# Tuning a nanobody against a Caloramator protein

The target is a putative Se/S carrier protein-like domain-containing protein from Caloramator, or possibly one domain of it.

Target sequence: MNVLITFDSTNFAIQCEAVLKQQGIKGNIMPTPREITKSCGISIKIFHDDLEKVKELIKEGKIKVKRLYKFDENKIFEPIE

Starting nanobody, 116 residues: EVQLVESGGGQVETGGSLRLSCQASGSGFSDYEVAWFRQRPGKEREFVATINPSGSNPTYGSSVKGRFTISRDNAKSTVYLQMNSLKPEDTAVYYCYAWLSGDASWGQGTQVTVSS

A model of the two together, with the target as the first chain:
Amino acid sequence: MNVLITFDSTNFAIQCEAVLKQQGIKGNIMPTPREITKSCGISIKIFHDDLEKVKELIKEGKIKVKRLYKFDENKIFEPIE
Amino acid sequence: EVQLVESGGGQVETGGSLRLSCQASGSGFSDYEVAWFRQRPGKEREFVATINPSGSNPTYGSSVKGRFTISRDNAKSTVYLQMNSLKPEDTAVYYCYAWLSGDASWGQGTQVTVSS
């Protein structure tokens, strides 16, 4: 189970990747899936096990994300509220 | 819709250099953000570099930082990837990817092979 992080801009995506690396969280930059509209064309994939750490980074204002989705091998992206 | 064609791939020795081009057709290329991705044998497609429309503030994947340079020439509707100090681990199909306001396009890819 994976989490996709989407962004309003490329700068936010790059800043997020840098923060995740500093925190020891594996984050892979990937193209944003075509069904996800109105977002920057690059996104970040993380393992679901790291979701709570990422939520803390968002709450602390260290990263700015547009939306979080969960997905698995079926590539069906479900929003996380 | 923007169409992208990569070129400049080929075979090169370890330590060598190669320059890839991504030629765009269609209108509005100068407004697109562009990235290079690559797919190494048996691996998932991975991020290589990205460049904004103005050509400033490029960003690189950690495995290529310091060795690869992304640039663009908007008058020629082209993005380049200069690859220096090539290693066998850089062997991959390299893909150009461009996006603007929900519109995104991939090129067909160009093979880079780095021999020892």
């Amino acid at each position: 189970m994976n989490v996709l992080i989407t962004f309003d801009s490329t700068n936010f995506a790059i800043q997020c990747e840098a923060v995740l690396k500093q925190q020891g969280i594996k984050g892979n930059i990937m193209p944003t899936p075509r069904e996800i509209t109105k977002s920057c064309g690059i996104s970040i994939k993380i393992f679901h096990d790291d979701l709570e750490k990422v939520k803390e980074l968002i709450k602390e204002g260290k990263i700015k994300v547009k939306r979080l989705y969960k997905f698995d091998e079926n590539k069906i992206f479900e929003p996380i509220e | 819709e923007v169409q992208l064609v990569e070129s400049g791939g080929g075979q090169v020795e370890t330590g060598g250099s190669l320059r890839l081009s991504c030629q765009a057709s269609g209108s509005g290329f100068s407004d697109y953000e562009v990235a290079w991705f690559r797919q190494r044998p048996g691996k998932e497609r991975e991020f290589v570099a990205t460049i904004n429309p103005s050509g400033s503030n490029p960003t690189y994947g950690s495995s290529v930082k310091g060795r690869f340079t992304i640039s663009r020439d908007n008058a020629k509707s082209t993005v380049y990837l200069q690859m220096n100090s090539l290693k066998p681990e850089d062997t991959a199909v390299y893909y150009c990817y461009a996006w603007l306001s929900g519109d995104a396009s991939w090129g067909q890819g160009t093979q880079v092979t780095v021999s020892s």

The site spans helices (Thr10, Asn11, Ile14, Glu17, Lys21), strands (Ile29, Met30, Pro31, Ile42, Lys45) and loops (Thr32, Arg34, Cys40, Gly41). Numbering is sequential along each chain, with no antibody scheme.

All structures are predicted, and every effect comes from comparing modelled interfaces rather than from measurement. Each mutant is made from and compared with the parent sequence, the best design so far. Mutations always refer to the nanobody.

## The CDR loops and the target face

Q: What does p.Glu33Ser + p.Tyr97Phe do?

A: The mutant scores far below the parent sequence and cannot be placed reliably. In the parent, CDR1's Glu33 hydrogen-bonds to target Thr10, while CDR3's Tyr97 rests against target Pro31 and Gly41 and hydrogen-bonds to the Gly41 backbone. Shortening one side chain or removing the other's hydroxyl could be responsible.

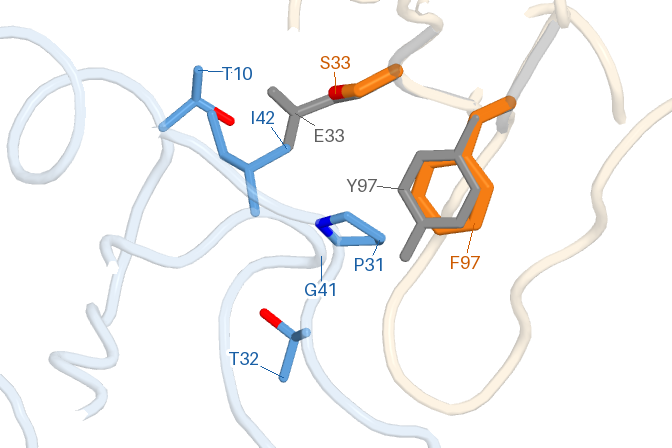
p.Glu33Ser + p.Tyr97Phe laid onto the parent pose near Thr10, Pro31 and Gly41, with old side chains gray, new ones orange and target residues blue. Each close-up shows one of several predicted models, with close polar atoms joined by dashes; the description keeps to bonds found in a majority of the models.

Q: How does p.Pro53Ser, in CDR2, fare?

A: Computed binding is essentially unchanged, so the parent stays. Neither residue makes lasting target contact, although nanobody Ala104 loses its backbone hydrogen bond to target Arg34.

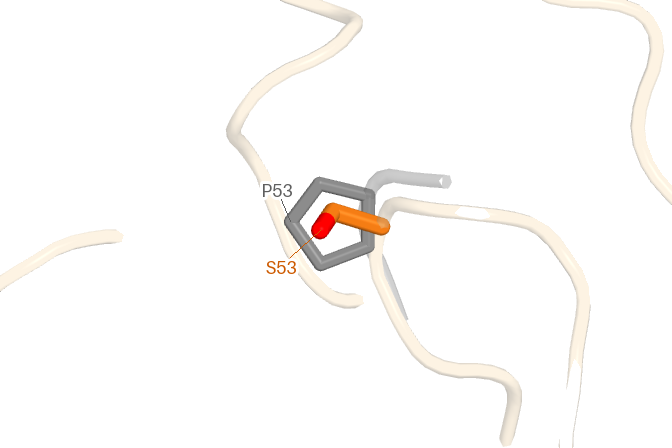
p.Pro53Ser, with no target residue close enough to draw.

Q: What about p.Ala104Glu, in CDR3?

A: The predicted effect is negative. The backbone bond to target Arg34 disappears, and glutamate merely grazes target Gly41 instead of pairing with the arginine. The pose shifts: nanobody Glu33 gains contacts at target Ser9 and Thr10, but Phe37, Tyr97 and Trp99 lose theirs with target Met30, Pro31 and Gly41, respectively.

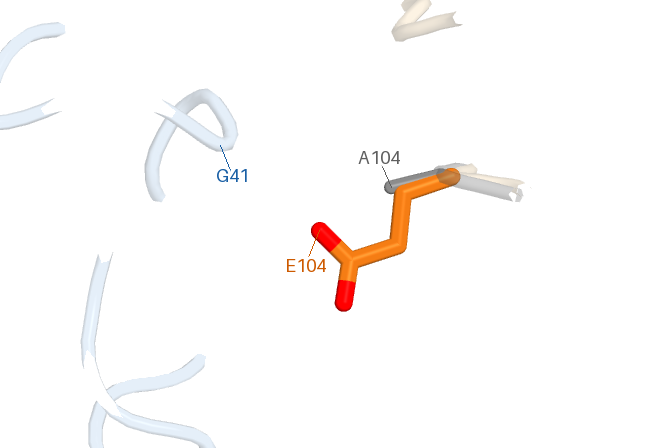
p.Ala104Glu beside Gly41, with the old binder laid onto the new pose.

## CDR3 and the target's loops

Q: What happens with p.Tyr97Arg?

A: Computed binding goes down sharply, and no dependable pose emerges. A flexible, charged chain probably substitutes poorly for a flat ring against target Pro31 and Gly41.

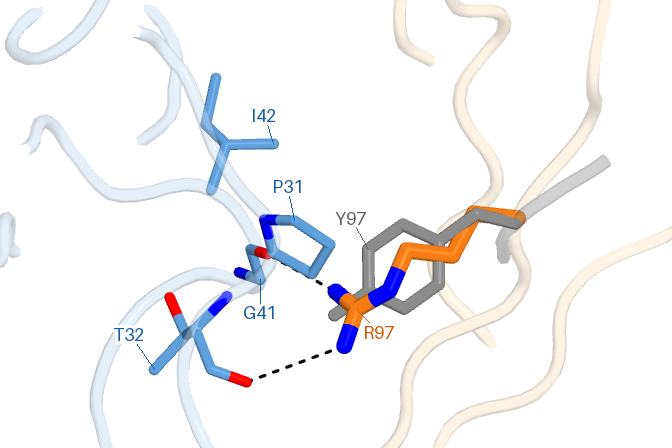
p.Tyr97Arg near Pro31, Thr32, Gly41 and Ile42.

Q: How does p.Trp99Leu compare?

A: It scores far below the parent, with its placement uncertain. Tryptophan lies across target Cys40, Gly41 and Ile42, a stretch that leucine is presumably too small to cover.

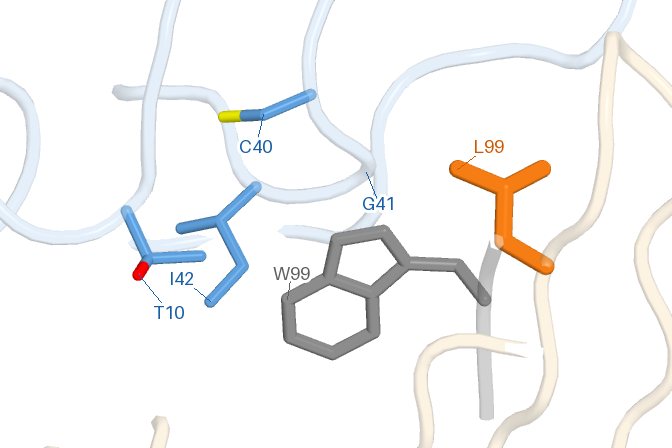
p.Trp99Leu near Thr10, Cys40, Gly41 and Ile42.

Q: And p.Tyr97Leu?

A: The predicted effect is negative. Leucine only brushes target Gly41, giving up the Pro31 contact and the hydrogen bond. Hydrophobicity alone seems insufficient here.

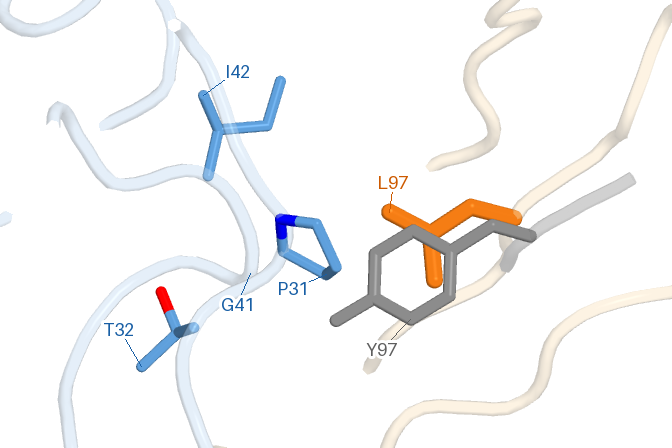
p.Tyr97Leu near Pro31, Thr32, Gly41 and Ile42.

Q: What comes of p.Ala104Ile?

A: Computed binding goes up, and this mutant becomes the parent sequence. Alanine's backbone bond to target Arg34 gives way to isoleucine nestling against that residue. Arginine has a hydrocarbon stem, which may explain why a larger nonpolar neighbour suits it.

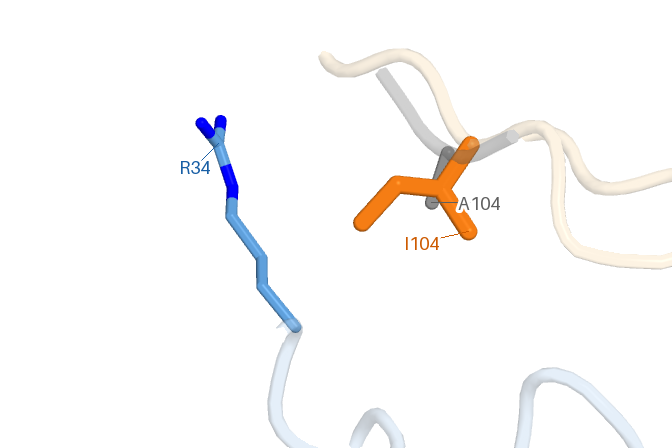
p.Ala104Ile beside Arg34.

## CDR1 and target Thr10

Q: What is the effect of p.Glu33Asp?

A: The mutant scores above the parent and replaces it. Aspartate, one carbon shorter, keeps the hydrogen bond to target Thr10 and now also sits snugly against it. Nanobody Trp99 gains its own hydrogen bond to Thr10, suggesting that the shorter acid lets both residues engage the threonine.

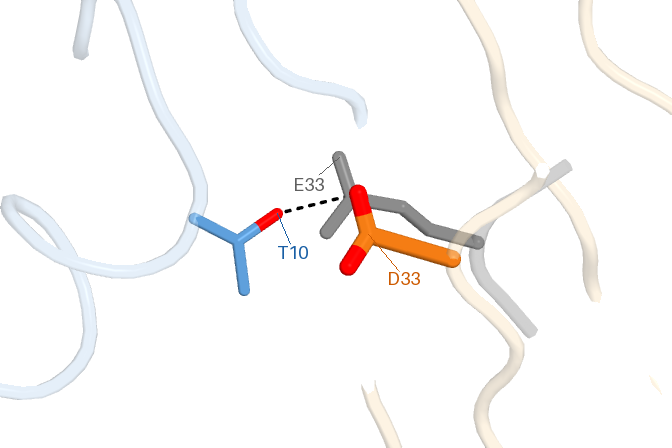
p.Glu33Asp beside Thr10.

Q: Where does p.Asp33Val lead?

A: The predicted effect is strongly negative. Valine's side chain cannot hydrogen-bond and hardly reaches target Thr10, and the bond from nanobody Trp99 vanishes too. A polar group appears necessary to hold this arrangement together.

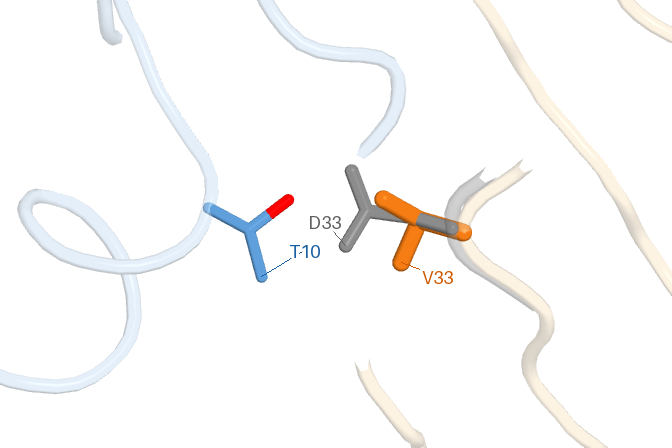
p.Asp33Val beside Thr10.

## The CDR loops around target Gly41 and Thr10

Q: How does p.Thr59Val + p.Tyr97Gln perform?

A: Computed binding goes down steeply. In CDR2, valine preserves threonine's contact with target Ile14. Glutamine still meets and hydrogen-bonds to target Gly41 but loses Pro31, a plausible cause that this pair cannot isolate. New contacts elsewhere, including a salt bridge from nanobody Glu44 to target Lys75, do not compensate.

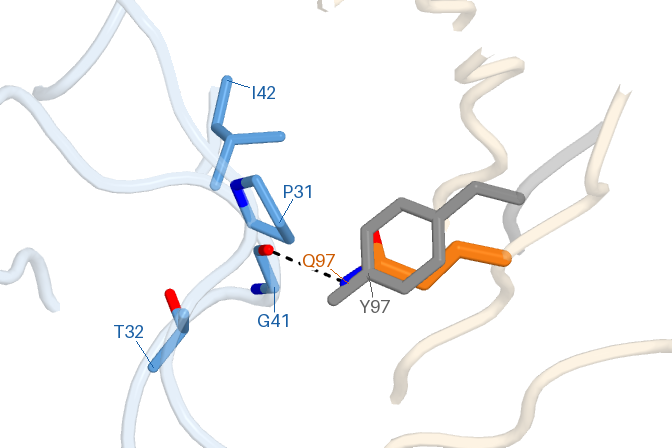
p.Tyr97Gln near Pro31, Thr32, Gly41 and Ile42.

Q: What about p.Tyr97His + p.Gly102Ile?

A: This pair scores well below the parent, by a wide margin. Histidine retains the bond to the target's Gly41 backbone without tyrosine's close fit against Pro31 and Gly41. In CDR3, Gly102 skims target Ser39, whereas isoleucine leans on target Lys38, and nanobody Phe37 picks up target Ile42. Either mutation could account for the drop.

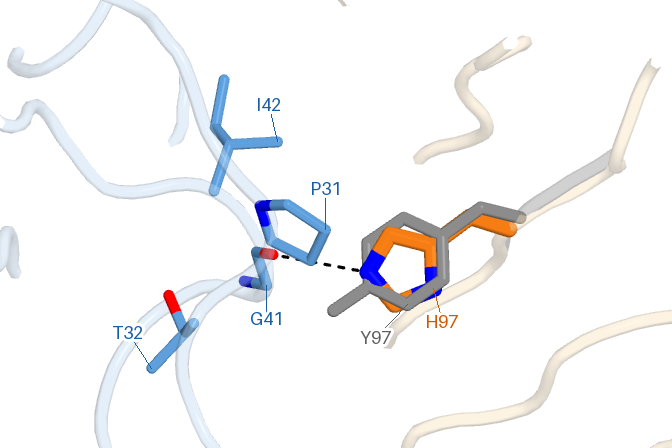
p.Tyr97His near Pro31, Thr32, Gly41 and Ile42.

Q: What does p.Trp99Leu do with Asp33 and Ile104 in place?

A: The predicted effect is again strongly negative, and the complex has no trustworthy arrangement. Tryptophan now hydrogen-bonds to target Thr10 as well as covering it and Cys40, Gly41 and Ile42. Leucine offers neither the ring NH nor the breadth.

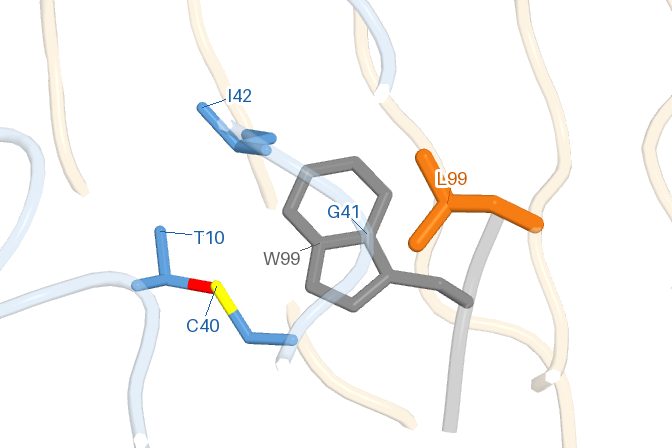
p.Trp99Leu near Thr10, Cys40, Gly41 and Ile42.

Q: How does p.Asp33Glu + p.Trp99Phe turn out?

A: Computed binding goes down a long way. Glutamate keeps only the hydrogen bond to target Thr10. Phenylalanine holds target Gly41 and Ile42 but loses Thr10 and Cys40. Both probably contribute, since Glu33 already scores below Asp33 and the smaller ring has no hydrogen-bond donor.

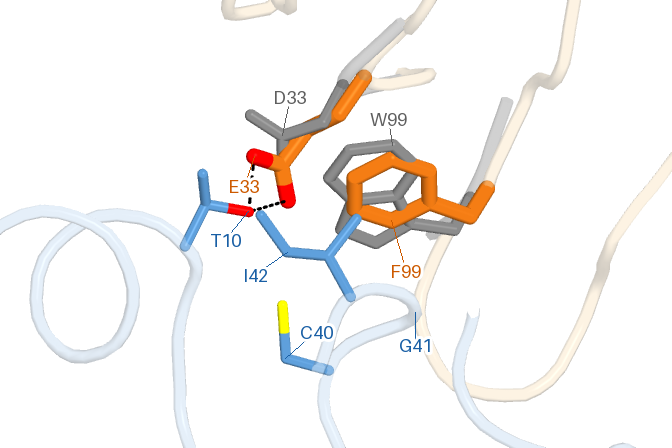
p.Asp33Glu + p.Trp99Phe near Thr10, Cys40, Gly41 and Ile42.

## CDR2, CDR3 and the surrounding surface

Q: What follows from p.Asn52Leu + p.Leu100Asn?

A: The predicted effect is positive, and both mutations are carried forward. In CDR2, Asn52 has no lasting contact, whereas leucine settles against target Thr10 and Asn11. Nanobody Asn57 also gains a hydrogen bond to Asn11. Position 100, in CDR3, makes no consistent contact either way, so Leu52 is the likelier contributor, though it is not tested alone.

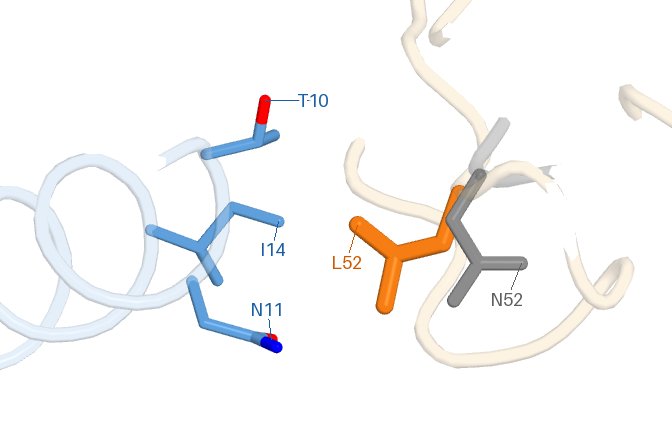
p.Asn52Leu near Thr10, Asn11 and Ile14.

Q: What does p.Pro53Ser do in this background?

A: Computed binding goes up, and serine joins the parent sequence. Position 53 still has no stable target contact, but nanobody Thr50 now meets target Ile14. Replacing rigid proline may let CDR2 adjust around Leu52, which could explain why the same mutation is neutral in the starting design.

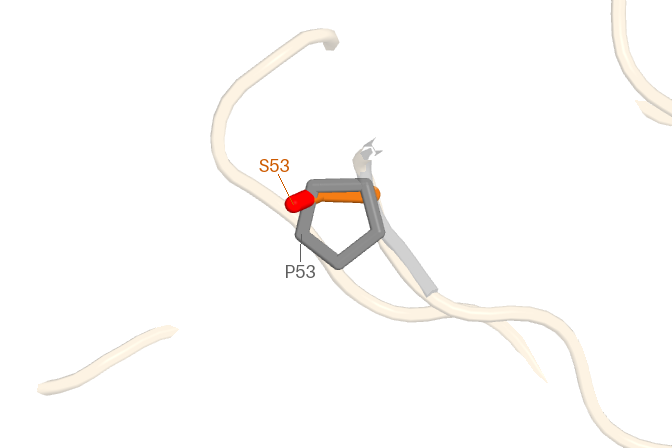
p.Pro53Ser, with no target residue near enough to show.

Q: What is the result of p.Tyr97Asn?

A: The mutant scores far below the parent. Asparagine makes only glancing contact with target Gly41 and loses both Pro31 and the hydrogen bond. It is probably too short to do tyrosine's work.

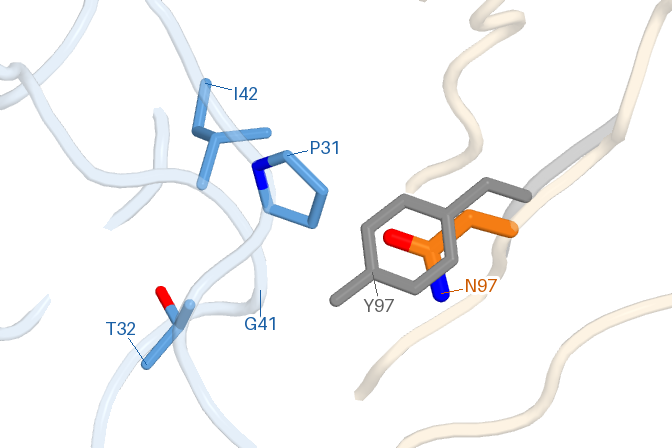
p.Tyr97Asn near Pro31, Thr32, Gly41 and Ile42.

## The whole interface

The best design carries p.Glu33Asp + p.Asn52Leu + p.Pro53Ser + p.Leu100Asn + p.Ala104Ile. It scores far above the starting nanobody, and its interface is predicted with confidence.

Final sequence: EVQLVESGGGQVETGGSLRLSCQASGSGFSDYDVAWFRQRPGKEREFVATILSSGSNPTYGSSVKGRFTISRDNAKSTVYLQMNSLKPEDTAVYYCYAWNSGDISWGQGTQVTVSS

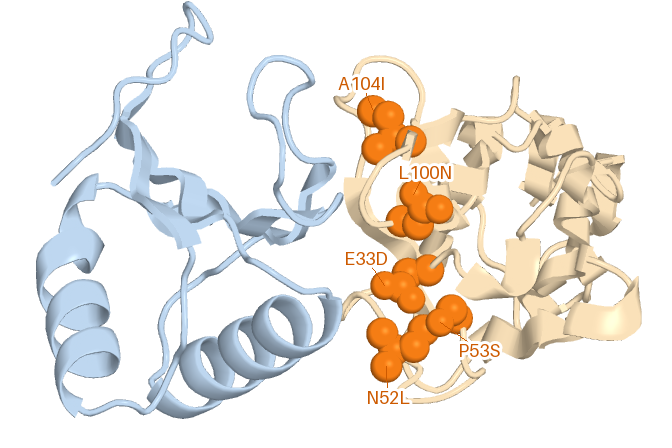
The final complex, target pale blue and nanobody pale orange, with side chains that differ from the start as orange spheres.

The predictions favor two aromatic anchors in CDR3. Tyr97 combines a ring against target Pro31 with a hydrogen bond to the Gly41 backbone. Trp99 spans target Cys40 to Ile42 and hydrogen-bonds to Thr10. That threonine also prefers a short acid at nanobody position 33.

In CDR2, the favored design places Leu52 against target Thr10, Asn57 at Asn11 and Thr50 against Ile14, with serine at position 53. Framework aromatics Phe37, Phe47 and Trp106, never varied, cover target Ile29 to Pro31 and Ile42. Isoleucine is preferred at nanobody position 104, although its Arg34 contact is not evident in the final model. Nanobody Lys65 lies near target Lys21, a like-charge pairing that remains untested.

The predictions argue against replacing Tyr97 or Trp99, against valine or the longer glutamate at position 33, and against glutamate at position 104.